# Fitting a nanobody to a Ruminobacter head-tail connector protein

The target was a head-tail connector protein from Ruminobacter sp., or possibly one domain of it: MSVTLEEIRLYLRVDGNSDDSLIETLKDSAEQLCSDILRNDDHDVLYGTKYGKAAVLYAINYMYEHRTEADWSALKKSLRAMLSGARRESF

The starting nanobody was: QVQLVESGGGLVQPGRSLRLSCAASGYSFSRLALAWYRQAPGKQRELVASISSSGAADYADSVKGRFTISRDNGKNTVYLQMNSLKPEDTAVYYCNVYYSEYWGQGTQVTVSS

A model of the two together, with the target as the first chain:
């Protein structure tokens, strides 16, 4: 079950809907980043993962706080730790 | 994984239009947030426009009213329609999965008389 817009607003501590376009964009990007770490593009797999929803929310908040510059290496390190038990191995 | 290929750049006179295309491959395009960035020589790469998976668009102030981002999920393509081009728009334009490290190779746009 994917994260909802209302859950994201609560997590980011934002009121109202003035940031909804940005929030939708961050969700799209966070889901893709987490799916790439899992090496699996099926979002049901991501959200079925033990910490999948938490990882998506973590990425959203990180991107929200670092809108102009992101340390992708640091973000991916944190997300890999959260998703480590579900990541598909590749040769 | 994700591959992005830009096209449509070129040399144009001020006041003219160009349409950039970015073809995506390697996963579900309809779930992506996409962006166009540009980088002029000696300057930092800057966000120009973004479009969410549902089609919600945002623009840098410098291009509002002149540029339009759009997407065609059936062709796995995002577009940047650039009208009323100015010399200040001269840059390499990059397609990007927004808020990610996935970038295209870039297409040059030069606006000069």
């Amino acid at each position: 079950m994917s994260v909802t817009l209302e859950e994201i607003r609560l997590y980011l501590r934002v009121d109202g809907n003035s940031d909804d376009s940005l929030i939708e964009t961050l969700k799209d990007s966070a889901e893709q980043l987490c799916s790439d770490i899992l090496r699996n593009d099926d979002h049901d797999v991501l959200y079925g993962t033990k910490y999948g929803k938490a990882a998506v929310l973590y990425a959203i908040n990180y991107m929200y706080e670092h809108r102009t510059e992101a340390d992708w290496s640091a973000l991916k390190k944190s997300l890999r730790a959260m998703l480590s038990g579900a990541r598909r191995e590749s040769f | 994984q994700v591959q992005l290929v830009e096209s449509g750049g070129g040399l144009v006179q001020p006041g003219r239009s160009l349409r950039l295309s970015c073809a995506a491959s390697g996963y579900s395009f309809s779930r992506l947030a996409l962006a166009w960035y540009r980088q002029a020589p000696g300057k930092q790469r800057e966000l120009v426009a973004s479009i969410s998976s549902s089609g919600a668009a945002d623009y840098a102030d410098s291009v509002k009213g002149r540029f339009t981002i759009s997407r065609d999920n059936g062709k796995n393509t995002v577009y940047l329609q650039m009208n009323s081009l100015k010399p200040e728009d001269t840059a390499v334009y990059y397609c990007n999965v927004y808020y990610s490290e996935y970038w295209g190779q870039g297409t040059q746009v030069t606006v000069s008389s």

The site was mostly helical, taking in the target's Ser21 to Asp36, nearby Asp41 and His43, and a helix and loop region from Tyr62 to Lys76. All structures and effects on binding were computed rather than measured, and may be mistaken. Numbering runs sequentially along each chain and follows no antibody scheme. All mutations were in the nanobody.

## Round 1: S54Y

S54Y put an aromatic ring in CDR2, where Ser54 had no assignable contacts because the starting design lacked a reliable pose. The variant scored below the start and was dropped. It too remained unplaced, leaving no structural explanation.

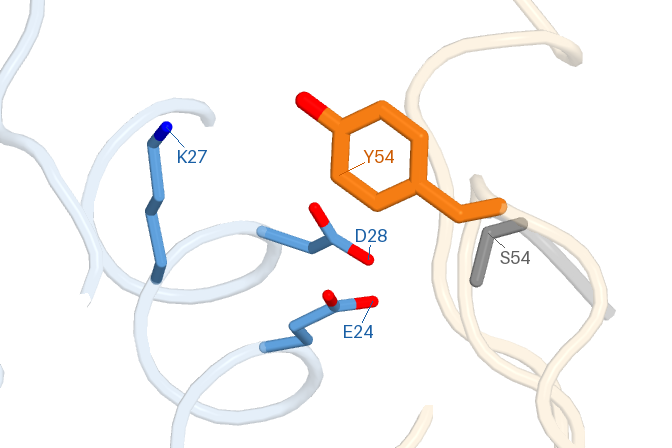
S54Y near target Glu24, Lys27 and Asp28, with the old side chain gray, the new one orange and target residues blue. These views use one predicted model apiece and draw its polar contacts as dashes; only those that persist from model to model count as bonds in the text.

## Round 2: R31S+Y99W

R31S+Y99W shortened a CDR1 side chain and enlarged a CDR3 ring, neither with known contacts. The modelled interface improved, and this became the parent sequence. A pose emerged with Trp99 against the target's Tyr62, Met63, His66, Trp72 and Leu75, while Ser31 grazed target Gln32. In this background, the broad indole plausibly helped anchor CDR3 on that largely aromatic and hydrophobic patch.

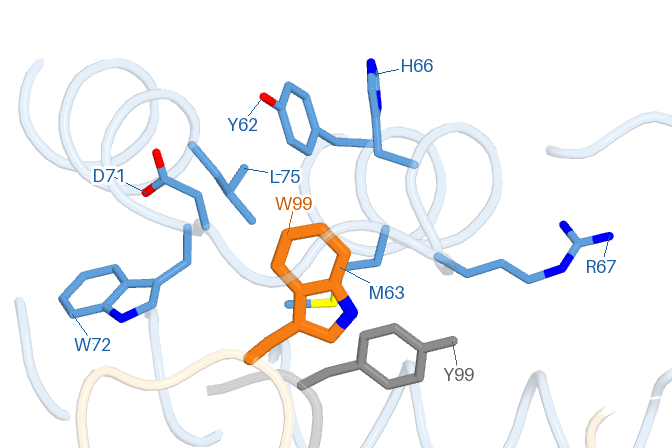
Y99W among target Tyr62, Met63, His66, Trp72 and Leu75.

## Round 3: S31R

S31R restored arginine where serine had only brushed target Gln32. The modelled interaction got stronger, and the mutation was kept. Arg31 hydrogen-bonded to the backbone of target Asp41, probably beyond serine's reach. The parent sequence now differed from the start only by Y99W, isolating that mutation's predicted benefit.

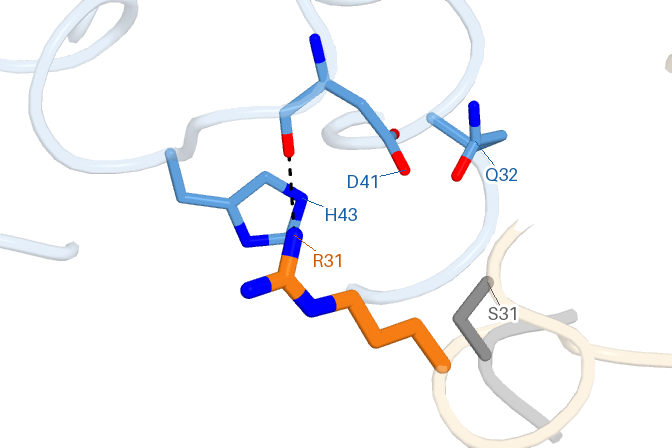
S31R beside target Gln32, Asp41 and His43.

## Round 4: D58N

D58N neutralized a CDR2 aspartate that had no persistent target contact. It was predicted to be helpful and carried forward. Asn58 lay against the target's Ser21 and Leu22, hydrogen-bonding to Ser21, Thr25 and the Leu22 backbone. An amide can donate hydrogen bonds, and likely suited this acidic neighborhood better than a carboxylate.

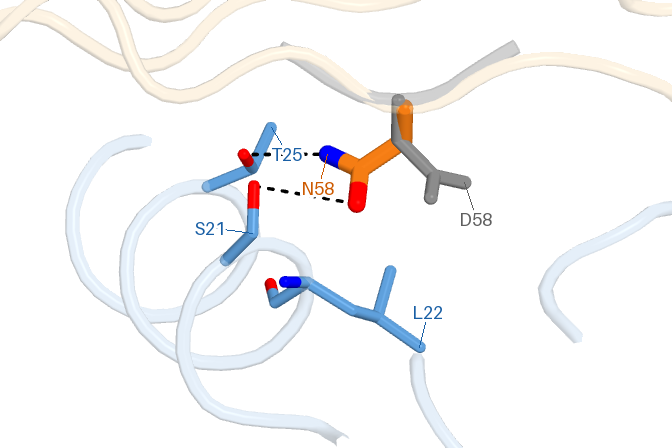
D58N with target Ser21, Leu22 and Thr25.

## Round 5: Y27F+I51M

Y27F+I51M altered CDR1's Tyr27, which had no consistent partner, and CDR2's Ile51, which skimmed target Thr25. The pair scored about level with the parent sequence and was not kept. Both replacements behaved like their predecessors. Elsewhere, Arg31 gained a hydrogen bond to target His43 and Trp99 traded target Ala70 for Ser29, with no evident net benefit.

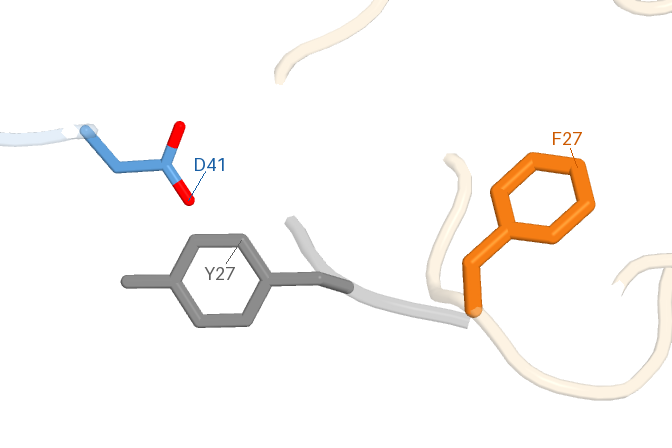
Y27F with target Asp41.

## Round 6: A33R+S54K

A33R+S54K put long, positive side chains at CDR1's Ala33, which rested on target Thr25, and at Ser54, which hydrogen-bonded to target Glu24. The modelled interface deteriorated sharply, and the pair was discarded. No reliable pose remained. Crowding may have outweighed any attraction to the acidic helix, though neither mutation could be blamed individually.

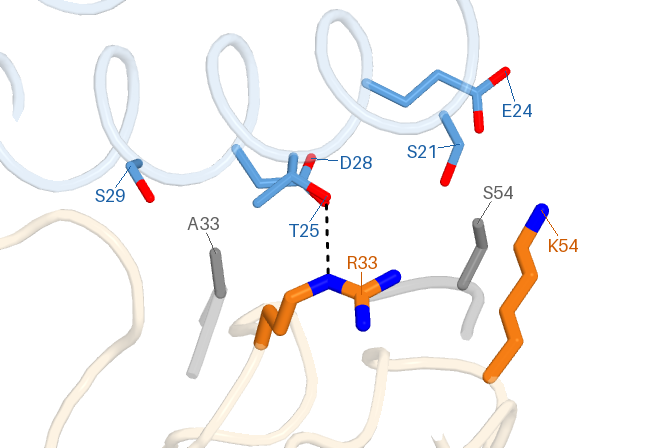
A33R+S54K near target Glu24, Thr25 and Asp28.

## Round 7: S52R+Y98F

S52R+Y98F changed both CDR2 and CDR3. Ser52 had sat against target Glu24 and Thr25, hydrogen-bonding to the former; Tyr98 had covered target Thr25 and Leu26, its backbone hydrogen-bonded to Ser29. The variant was predicted to bind far worse, so the parent sequence stood. It could not be placed confidently, and either arginine's bulk or the missing tyrosine hydroxyl might have been responsible.

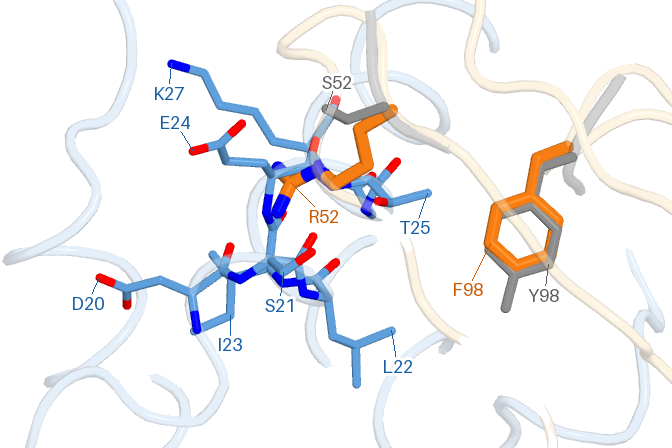
S52R+Y98F laid onto the earlier design's pose, along target Asp20 to Lys27.

## Round 8: L32I

L32I moved the branch point of a CDR1 side chain lying against target Gln32. Predicted binding was essentially unchanged, and leucine stayed. Ile32 held the same contact, as might be expected of an isomer, while Tyr27 picked up packing against target Asp36.

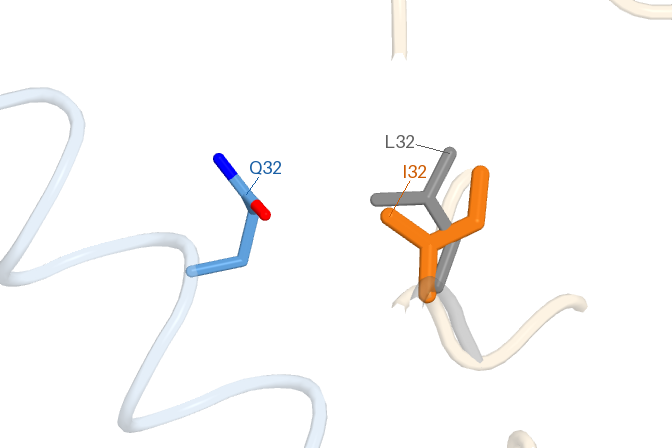
L32I beside target Gln32.

## Round 9: S52R

S52R alone replaced the serine nestled against target Glu24 and Thr25. It scored far below the parent sequence and was rejected. The pose was lost, so this mutation was sufficient for a setback like that of round 7. Position 52 probably sat too close to the helix to accommodate arginine.

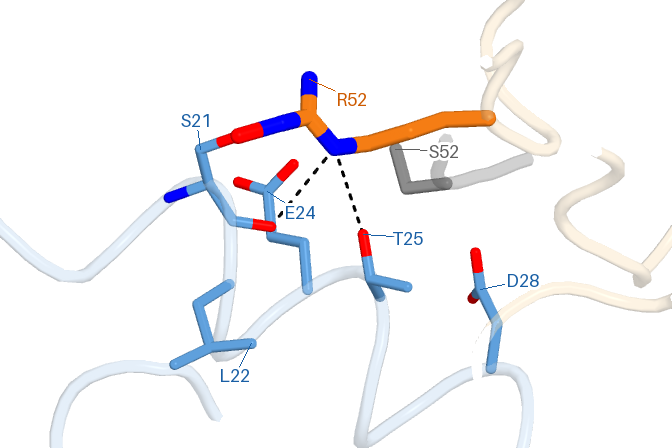
S52R near target Glu24, Thr25 and Asp28.

## Round 10: A33Y

A33Y added a phenol ring to the methyl group touching target Thr25. The modelled interaction got much weaker, and alanine was retained. The variant had no dependable pose, suggesting that even uncharged bulk did not fit here.

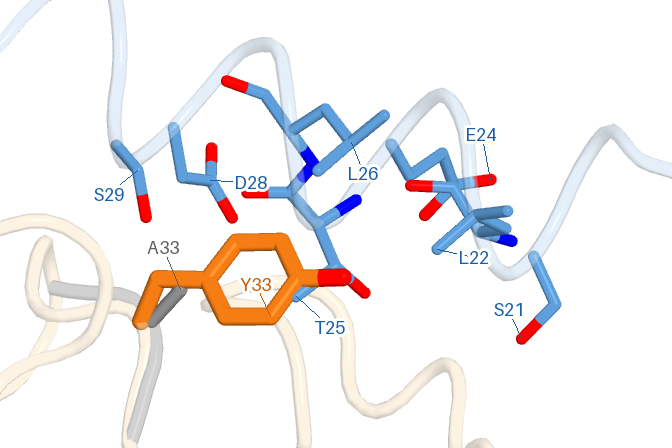
A33Y laid onto the earlier design's pose, near target Thr25, Asp28 and Ser29.

## Round 11: S100F

S100F enlarged a CDR3 serine in glancing contact with target Trp72. The mutation was predicted to be harmful and was dropped. Phe100 found no lasting partner. Although Ala33 gained target Asp28, Tyr98 gave up target Thr25 and Ser29 for Met63 and Trp72, and Trp99 lost target Tyr62. The extra ring apparently unsettled its neighbors.

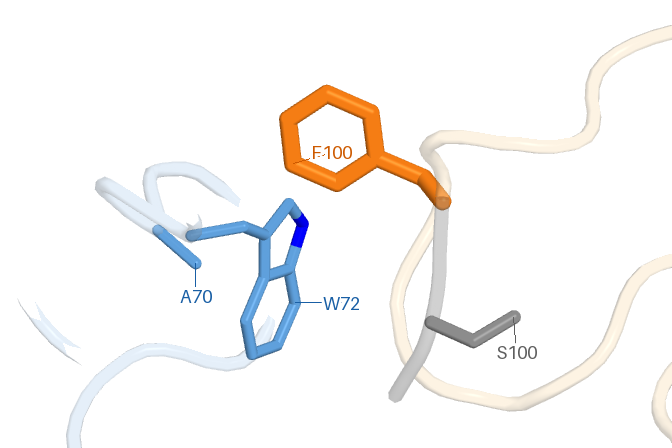
S100F near target Ala70 and Trp72, with the old binder laid onto the new pose.

## Round 12: A33E

A33E introduced an acid where alanine met target Thr25. Predicted binding fell steeply, leaving the parent sequence in place. The pose again became uncertain. Repulsion from target Asp28 was possible, but size was the simpler inference, since variants with positive, aromatic and negative replacements had all fared badly.

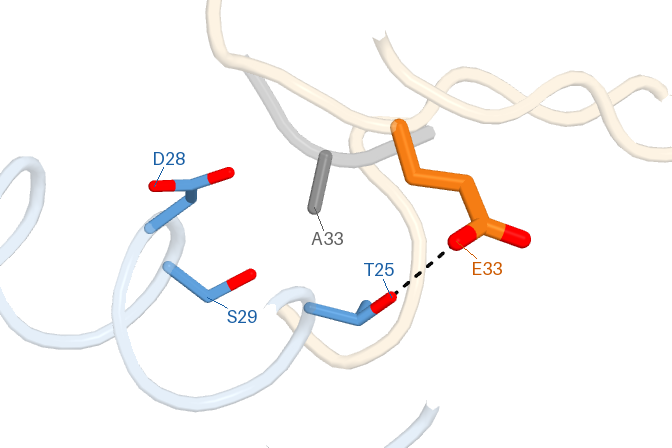
A33E with target Thr25, Asp28 and Ser29.

## Round 13: A56Q+W99Y+E101I

A56Q+W99Y+E101I changed CDR2's Ala56, which touched target Ser21; Trp99, on the patch around target Met63 and Trp72; and CDR3's Glu101, also against Trp72. The combination scored far below the parent sequence and was set aside. No convincing pose survived. Crowding at 56 or loss of charge at 101 may have mattered, but the effects could not be separated.

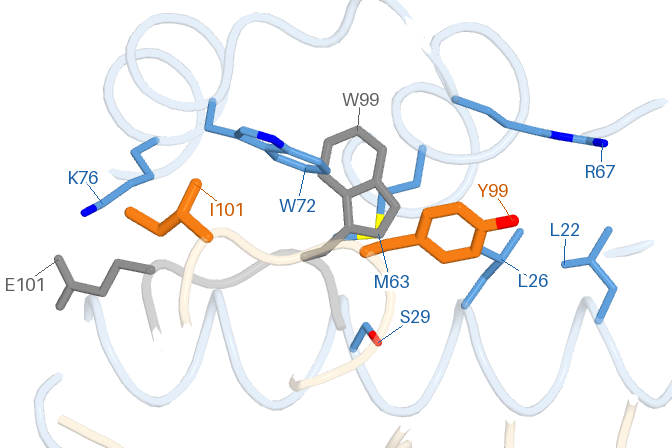
W99Y+E101I near target Met63, Arg67, Trp72 and Lys76.

## Round 14: S28Q+S52A+W99Y

S28Q+S52A+W99Y replaced CDR1's Ser28, which had no regular partner; Ser52, hydrogen-bonded to target Glu24; and Trp99 on its aromatic patch. The modelled interface improved, giving a new parent sequence.

Gln28 remained unengaged, and Ala52 packed against Glu24 without the hydrogen bond. Tyr99 met the target's Met63, His66, Arg67, Ala70 and Trp72, and hydrogen-bonded to the His66 and Glu69 backbones. Tyr27 gained target Asp36 and Ala33 gained target Asp28, while Asn58 lost its bond to target Thr25. A smaller residue at 52 and a hydroxyl at 99 may together have seated the loops better, though no mutation could be credited alone.

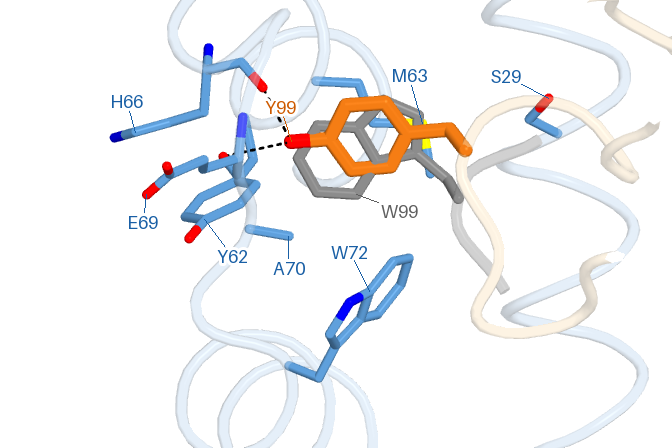
W99Y among target Met63, His66, Glu69, Ala70 and Trp72.

## Round 15: L32I

L32I was tried in the new background, where Leu32 still rested on target Gln32. The variant was predicted to bind better and was adopted. Ile32 kept that same partner, so the contacts did not explain the gain. The contrast with round 8 suggested that its effect depended on the surrounding sequence.

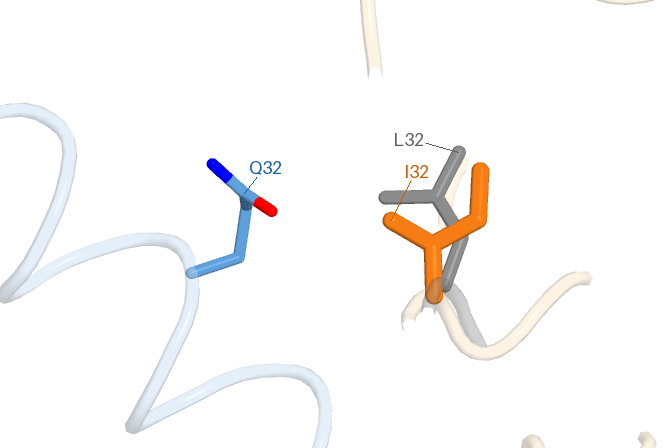
L32I with target Gln32.

## Round 16: I32L+S50T

I32L+S50T restored leucine against target Gln32 and added a methyl to CDR2's Ser50, which only just reached target Thr25. The modelled interaction became far weaker, and the pair was rejected.

Leu32 kept Gln32 and Thr50 packed against Thr25, but Tyr99 lost its packing on target His66 and Ala70. Tyr27 exchanged target Asp36 for a hydrogen bond to Gln32, while framework Tyr37 and Leu47 reached target Glu69 and Thr68, respectively. The drop exceeded the preceding gain, suggesting that Thr50 contributed, perhaps by shifting the pose.

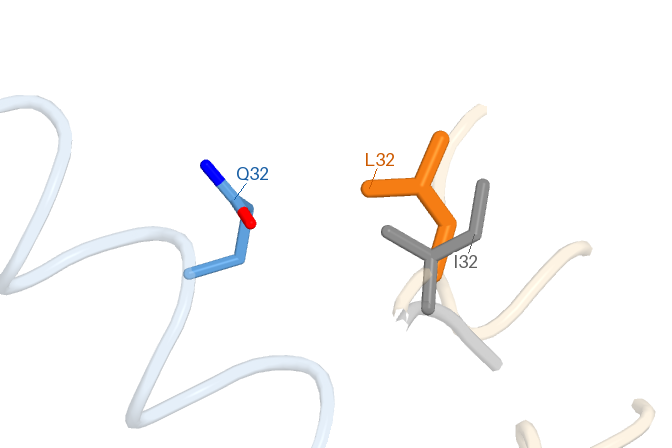
I32L beside target Gln32.

## The best design and what the target favors

The best design came from round 15: QVQLVESGGGLVQPGRSLRLSCAASGYQFSRIALAWYRQAPGKQRELVASIASSGAANYADSVKGRFTISRDNGKNTVYLQMNSLKPEDTAVYYCNVYYSEYWGQGTQVTVSS

It scored far above the start and had a confidently modelled interface. Its net changes were S28Q+L32I+S52A+D58N, with Arg31 and Tyr99 both restored along the way.

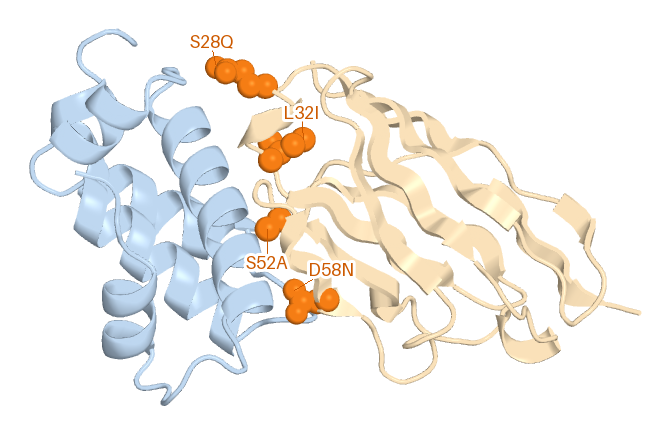
The final complex, with the target pale blue, the binder pale orange and side chains differing from the start as orange spheres.

The predictions favored small nanobody residues against the target helix bearing Ser21, Glu24, Thr25 and Asp28. Ala33, Ala52 and Ala56 packed there, while Ser53, Ser54 and a neutral Asn58 hydrogen-bonded to target Asp28, Glu24 and the Ser21 backbone, respectively. Further along, longer side chains fitted: Ile32 and Tyr27 met target Gln32, Tyr27 bonded to target Asp36, and Arg31 reached the target's Asp41 backbone.

In CDR3, they favored aromatics at 98 and 99. Tyr98 covered target Thr25 and Leu26, and either tryptophan or tyrosine at 99, depending on background, occupied the patch around target Met63 and Trp72. Acidic Glu101 lay against that Trp72 and formed a salt bridge with target Lys76.

The models argued against bulk at nanobody positions 33 and 52, phenylalanine at 100 and, less certainly, larger residues at 50 and 54.